The target is a bacterial co-chaperone DjlA N-terminal domain-containing protein.

Target sequence: MIKNLFKKQKKESQNNKNILIIALLVHAAKIDENYTEIEKDIIKKVIMQLNQINLDESEKLLKLAEKKEEESNQIVEFTREIKKYSMEFRLKIIEIIWKIVYSDDTSDIYESNLIRRICGLLYIPDKYNGIIRTKVKNIEKKI

Starting nanobody, numbered sequentially along the chain: DVQLVESGGGLVQPGGSLRLSCAASESLGFLDVMAWYRQGPGEQRELVAVIFGSGSTKYADSVKGRFTISRDNAKNMVYLLMSNLRPEDTAVYYCNRFEGGPWGQGTQVTVSS

Predicted complex (target, then binder):
């Protein structure tokens, strides 16, 4: 009984952090008001890989994150906890966001401005954002 | 300039497996996107697999489900595990940074019945 209580507390704390990360990805996918099944599939794969969970659980977390994103007025609500993570993890988040943006083979000024703002809130230098963007874009074209 | 040395190629029967290795002369960082390419007889070099610093991967359709790219940044190594090999996988395989500098000698993979 005590072990189950500790496990439940850890799971709830991890789920709260996961929900904020996933809500940021959902927000990036929605910026052009074209939230597609392709983008949802990318986000679900990320959820599964980051948390080592199955598809059914990833769908539940995605639904919670979609609700959290819909309820929120400001991107800072999502980035406040994420900026405390390692530089490597924060760079991984930016890479995932660019993969979502380029999943439909387009990028526009709204998406670029959003990602630059996210980088600022996560303390990621513009040069790293530029390198990641270019590599994701070019790989999507070639493979 | 990072030097990249490929190894692990050889002659293998169809359906067989090989593991290619790529040793980098310098540290591989998060921003280094690494790739395996191949060049078959009379063909242009083609991108086969990519691995980002994050560990995220992408594969050409012709090898998806059969090949696995991986990296070990602590050892400055990139790997390509090839399974269920086919004669059309016969090529010289090269490791490089994605859209990177000079090519190494590569490692020959020959799949013959």
């Amino acid at each position: 009984m005590i072990k189950n209580l500790f496990k439940k507390q850890k799971k709830e704390s991890q789920n709260n952090k996961n929900i904020l990360i996933i809500a940021l990805l959902v927000h990036a996918a929605k910026i052009d008001e074209n939230y597609t099944e392709i983008e949802k599939d990318i986000i679900k794969k990320v959820i599964m890989q980051l948390n080592q969970i199955n598809l059914d659980e990833s769908e539940k977390l995605l639904k919670l994150a979609e609700k959290k994103e819909e309820e929120s007025n400001q991107i800072v609500e999502f980035t406040r906890e994420i900026k405390k993570y390692s530089m490597e993890f924060r760079l991984k988040i930016i890479e995932i966001i660019w993969k979502i943006v380029y999943s439909d083979d387009t990028s526009d000024i709204y998406e670029s401005n959003l990602i630059r703002r996210i980088c600022g809130l996560l303390y990621i230098p513009d040069k790293y954002n530029g390198i990641i963007r270019t590599k994701v874009k070019n790989i999507e074209k070639k493979i | 300039d990072v030097q990249l040395v490929e190894s692990g190629g050889g002659l293998v029967q169809p359906g067989g497996s090989l593991r290619l290795s790529c040793a980098a002369s310098e540290s591989l960082g998060f921003l280094d996107v690494m790739a395996w390419y191949r060049q078959g007889p009379g063909e242009q070099r083609e991108l086969v697999a990519v691995i980002f610093g994050s560990g995220s991967t992408k594969y050409a359709d012709s090898v998806k489900g059969r090949f696995t790219i991986s990296r070990d940044n602590a050892k400055n190594m990139v790997y390509l595990l090839m399974s269920n090999l086919r004669p059309e996988d016969t090529a010289v395989y090269y490791c490089n940074r994605f859209e990177g500098g000079p090519w190494g000698q590569g490692t020959q993979v020959t799949v013959s019945s």

All structures and binding effects described here come from computation, not from measurement.

The first trial makes the substitution Y59W in the binder's CDR2, where the tyrosine only grazes target I143. The bottom line is poorer predicted binding. The variant has no reliable pose, and so slight an original contact does little to explain the loss. The starting sequence remains the best design so far.

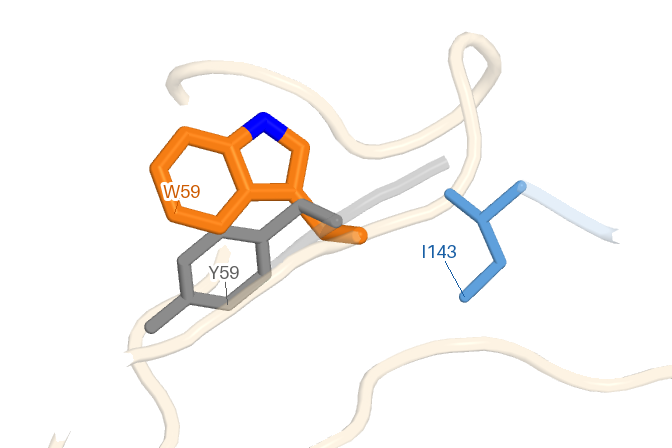
Y59W beside target I143, with the old side chain in gray, the new one in orange and target residues in blue. Dashes in these pictures mark polar contacts in a single prediction; the description keeps to bonds found in a majority of the models.

The second trial pairs G29S in CDR1 with S56D in CDR2. G29 has no consistent contact with the target, while S56 hydrogen-bonds to target K99. Applied together, the substitutions yield a binder predicted to be tighter, and both are carried forward. S29 still makes no regular contact, but D56 forms a salt bridge with K99. That charge pairing plausibly outweighs the nearness of the target's acidic E95, although neither substitution is tested alone.

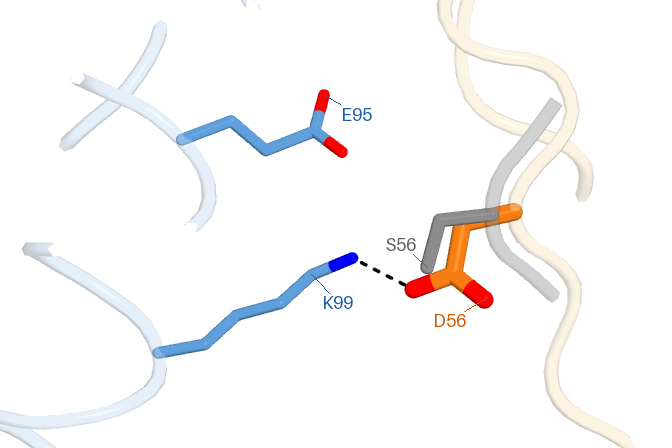
S56D with target E95 and K99.

The third trial, V50Y, replaces a CDR2 valine that rests against target I139. The variant is predicted to lose much of its affinity, and no dependable pose emerges. A small branched side chain may already fill the space over I139, leaving no room for a phenol ring.

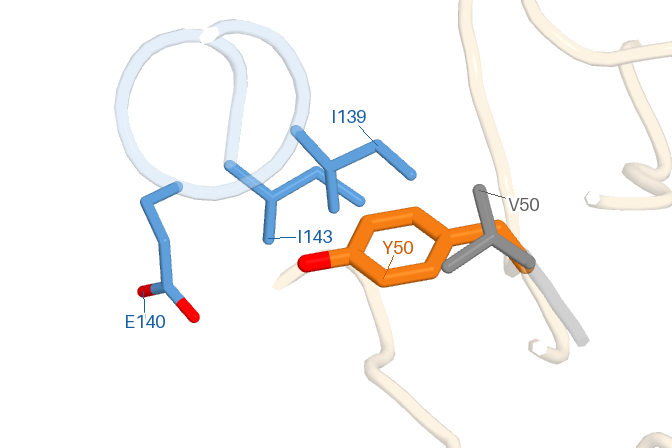
V50Y with target I139, E140 and I143.

The fourth trial combines F30L and K58M. In CDR1, F30 lies against target E88, L91 and K92; in CDR2, K58 forms a salt bridge with target E140 and touches I143. This change to both loops greatly weakens modelled binding and leaves the pose uncertain. Leucine offers less surface than phenylalanine, and methionine has no charge to pair with E140, so either could be responsible.

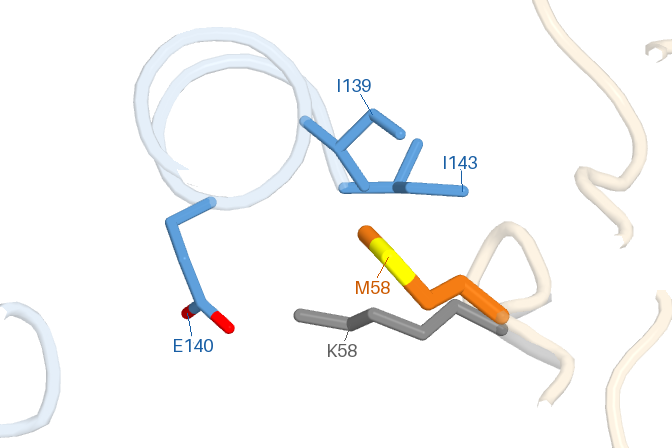
K58M, overlaid on the earlier design's pose, with target I139, E140 and I143.

The fifth trial introduces F52Y and E99D. The binder's F52, in CDR2, contacts target E95, K99, V136 and I139. Its E99, in CDR3, lies against target N138, hydrogen-bonds to it and forms a salt bridge with K142. Predicted binding after these substitutions is reduced. Y52 touches the same four residues, whereas D99 keeps no lasting contact. Aspartate, one carbon shorter, probably cannot reach the glutamate's partners, though the added hydroxyl at 52 may also carry a cost.

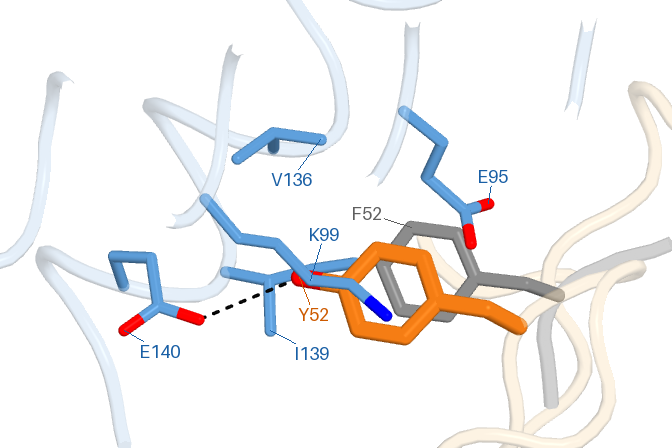
F52Y with target E95, K99, V136, I139 and E140.

The sixth trial joins L31F to F98Y. L31, in CDR1, sits on a hydrophobic patch of target Y128, I131 and I132, and F98, in CDR3, rests on target N138, I139 and K142. In this model, the pair leaves the binder much worse at binding the target. F31 gains L91 and a backbone hydrogen bond to K135 but gives up I132, which the binder's F30 now touches. Y98 keeps I139 and hydrogen-bonds to the N138 backbone, but loses K142, and the binder's E99 lets go of N138. The larger side chains seem to disturb the fit of their neighbors in a way that new hydrogen bonds do not repay.

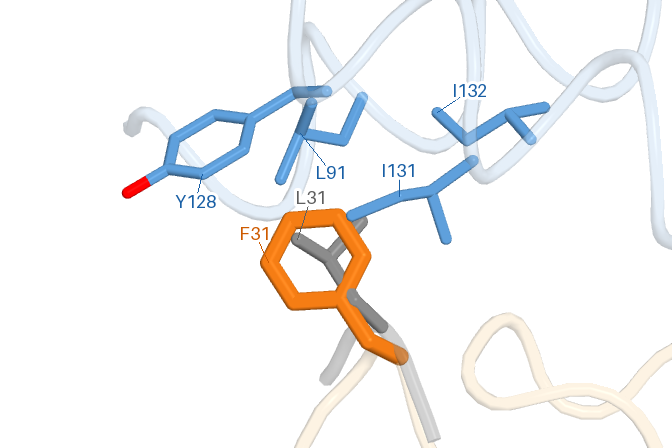
L31F with target L91, Y128, I131 and I132.

The seventh trial makes L31N and D56G, changing the leucine on the hydrophobic patch and the aspartate paired with target K99. The computed result is far poorer binding, with no trustworthy pose. Asparagine is close to leucine in size but polar, and glycine cannot form the salt bridge. Both may contribute.

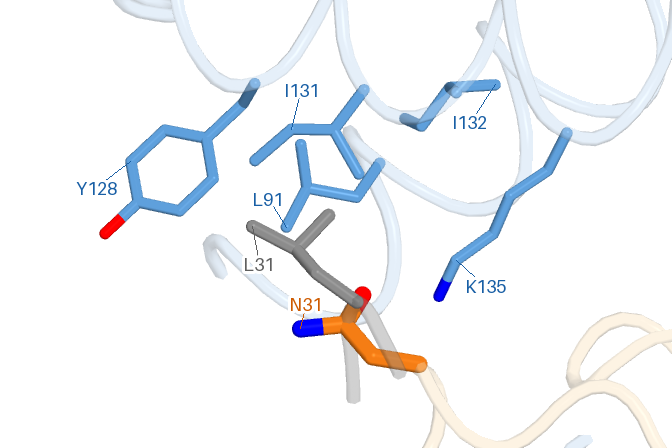
L31N with target L91, Y128, I131, I132 and K135.

The eighth trial, K58Y, alters only the lysine that meets target E140 and I143. It yields a binder expected to be much looser, whose placement is unresolved. Tyrosine, like the earlier methionine, supplies nonpolar surface but no positive charge, which suggests that the salt bridge to E140 matters.

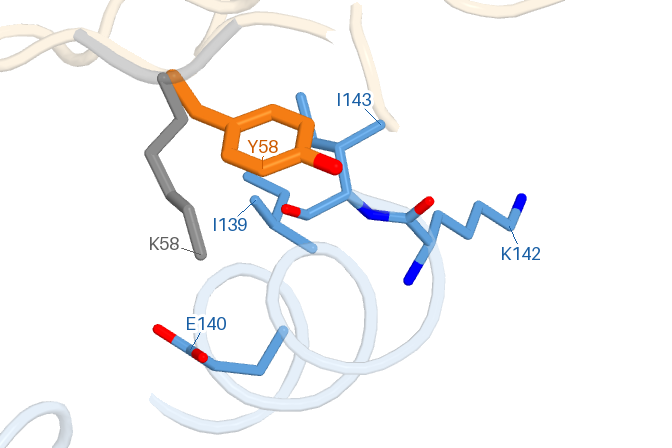
K58Y, overlaid on the earlier design's pose, with target I139, E140, K142 and I143.

The ninth trial, F52Q, replaces the ring that spans target E95, K99, V136 and I139. The variant loses predicted affinity. Q52 hydrogen-bonds to E95 and still touches I139, but no longer reaches K99 or V136. Broad nonpolar coverage appears to be worth more here than an extra hydrogen bond.

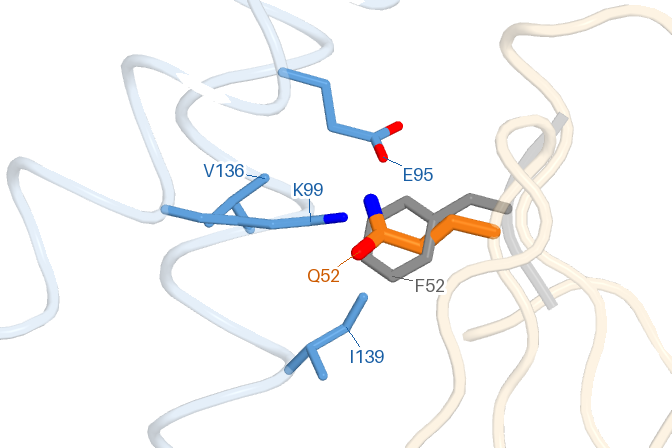
F52Q with target E95, K99, V136 and I139.

The tenth trial is F98L, at the ring lying on target N138, I139 and K142. This CDR3 substitution sharply weakens predicted binding, and the model cannot place the variant with confidence. Leucine is hydrophobic too, so shape probably matters as well. Together with the tyrosine variant, this hints at a site suited to a flat ring without a hydroxyl.

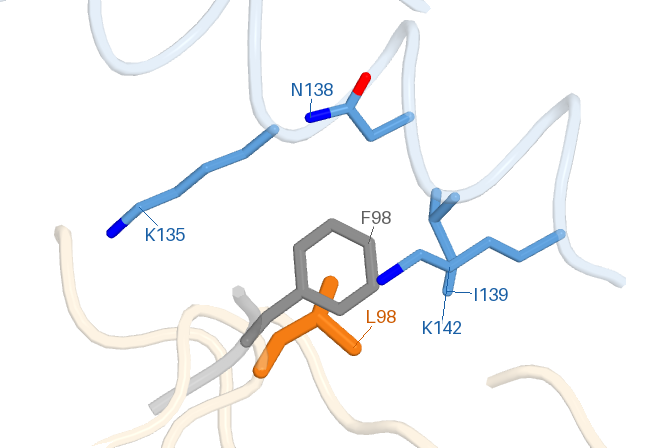
F98L with target K135, N138, I139 and K142.

The eleventh trial puts prolines in two loops with L31P and E99P. The leucine contacts target Y128, I131 and I132, and the glutamate engages target N138 and K142. Computed binding afterwards is greatly reduced, without a settled pose. Proline cannot reproduce either side chain's reach and also constrains the backbone, so several causes are possible.

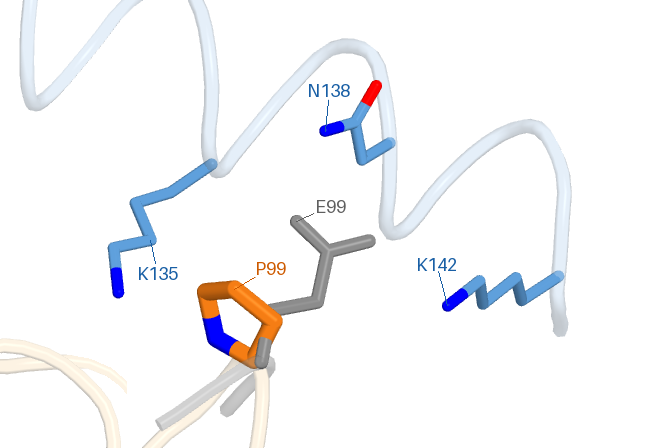
E99P, overlaid on the earlier design's pose, with target K135, N138 and K142.

The twelfth trial, V33F, enlarges a CDR1 residue that touches only target K135. In this model, it leaves the binder better at binding the target, and it joins the best design so far. F33 keeps K135 and extends to E95, V136 and I139. The backbones of binder G53 and S54 now hydrogen-bond to E95, and D56 no longer sits close to that like charge. The ring probably fills space that valine left empty, helping CDR2 settle against the target.

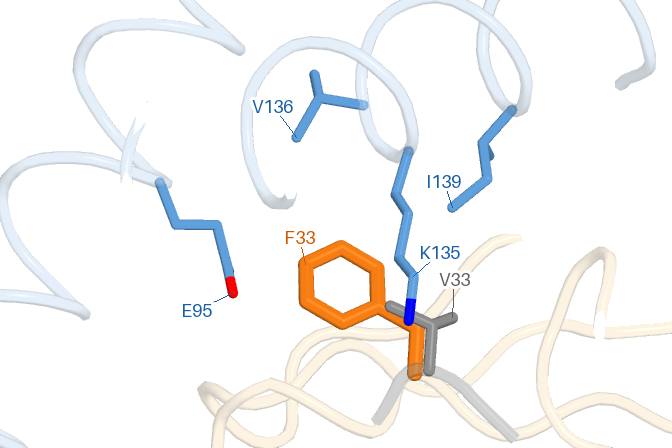
V33F with target E95, K135, V136 and I139.

The thirteenth trial couples L31A with E99P. L31 covers target Y128, I131 and I132 and hydrogen-bonds to K135 through its backbone, while E99 holds N138 and K142. The bottom line is far poorer predicted binding, and the pose is unreliable. Alanine would leave much of the hydrophobic patch uncovered, but its effect cannot be separated from the proline's.

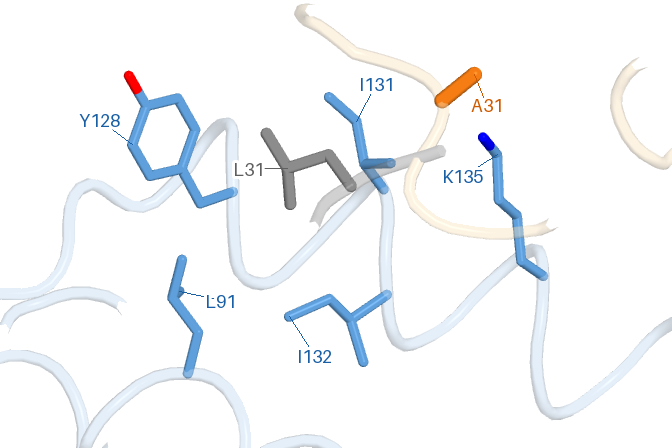
L31A, overlaid on the earlier design's pose, with target L91, Y128, I131, I132 and K135.

The fourteenth trial brings together D32Y and K58G. D32, in CDR1, just brushes target K135, and K58 contacts target E140 and I143. The pair yields a much looser binder in the prediction, with no clear placement on the target. The loss fits the other variants lacking K58, so it says little about tyrosine at 32.

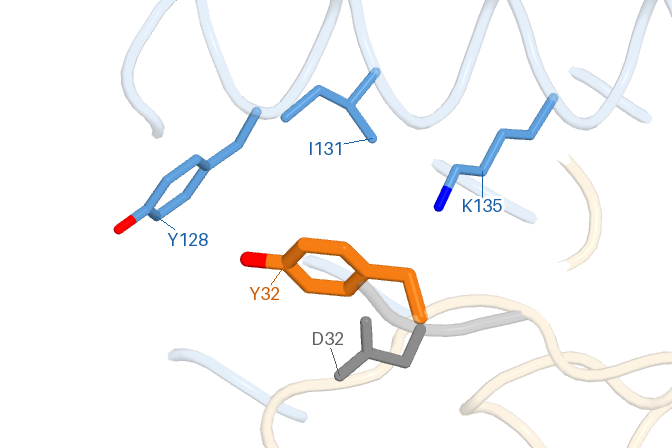
D32Y, overlaid on the earlier design's pose, with target Y128, I131 and K135.

The fifteenth trial, G53L, adds a side chain to a CDR2 glycine whose backbone hydrogen-bonds to target E95. The variant gains predicted affinity and becomes the best design so far. L53 preserves the hydrogen bond and settles against E95 and I132. Elsewhere in the binder, F30 releases target L91 and K92, L31 picks up L91, and a backbone hydrogen bond to K135 passes from L31 to F98. Burying more of the hydrophobic I132 is a likely source of the gain.

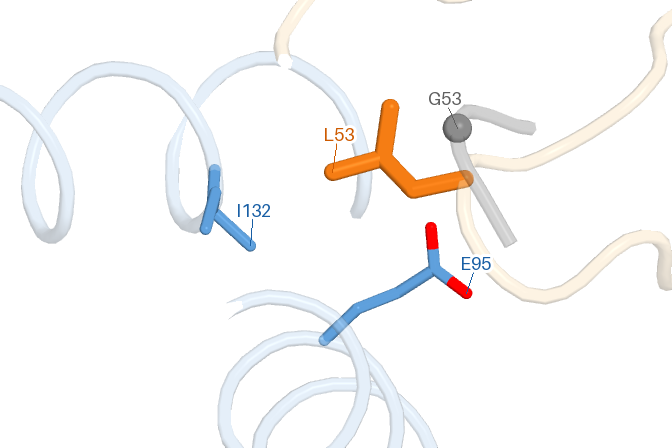
G53L with target E95 and I132.

The sixteenth trial, S54A, changes a serine that hydrogen-bonds to target E95 through both its backbone and its side chain. This CDR2 substitution weakens predicted binding and is not kept. A54 retains the backbone bond and touches target K92 and I96, but the hydroxyl's bond is gone and the binder's D56 again lies near E95. A methyl group seems a poor exchange for a hydrogen-bond donor beside this carboxylate.

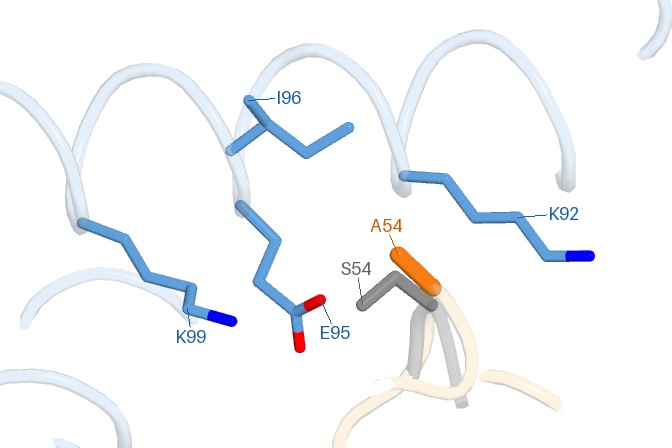
S54A with target K92, E95, I96 and K99.

The best design overall comes from the fifteenth trial and carries G29S, V33F, G53L and S56D. It is predicted to bind far better than the starting nanobody, and its interface is modelled with confidence.

Final sequence: DVQLVESGGGLVQPGGSLRLSCAASESLSFLDFMAWYRQGPGEQRELVAVIFLSGDTKYADSVKGRFTISRDNAKNMVYLLMSNLRPEDTAVYYCNRFEGGPWGQGTQVTVSS

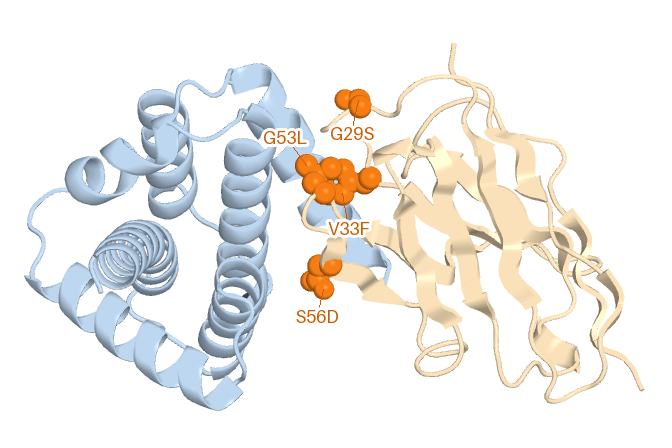
The whole final complex, with the target in pale blue, the binder in pale orange and the side chains that differ from the start as orange spheres.

The predictions favor a binder that covers the hydrophobic face of the target's helices with closely fitted side chains. Phenylalanines at binder positions 33, 52 and 98 surround target I139, together with a small valine at 50. Leucine at 53 reaches target I132, and leucine at 31 covers L91, Y128 and I132, although position 31 is only ever varied alongside another.

Around this core, the predictions favor complementary polar groups: serine at 54 for target E95, aspartate at 56 for K99 and K45, lysine at 58 for E140, and the full length of glutamate at 99 for N138 and K142. The evidence for 56 and 99 also comes from paired substitutions. Added bulk is rewarded at 33 and 53, where it finds more target surface, but not at 50 or 59. The models argue against giving up the rings at 52 and 98, the hydroxyl at 54 or the positive charge at 58.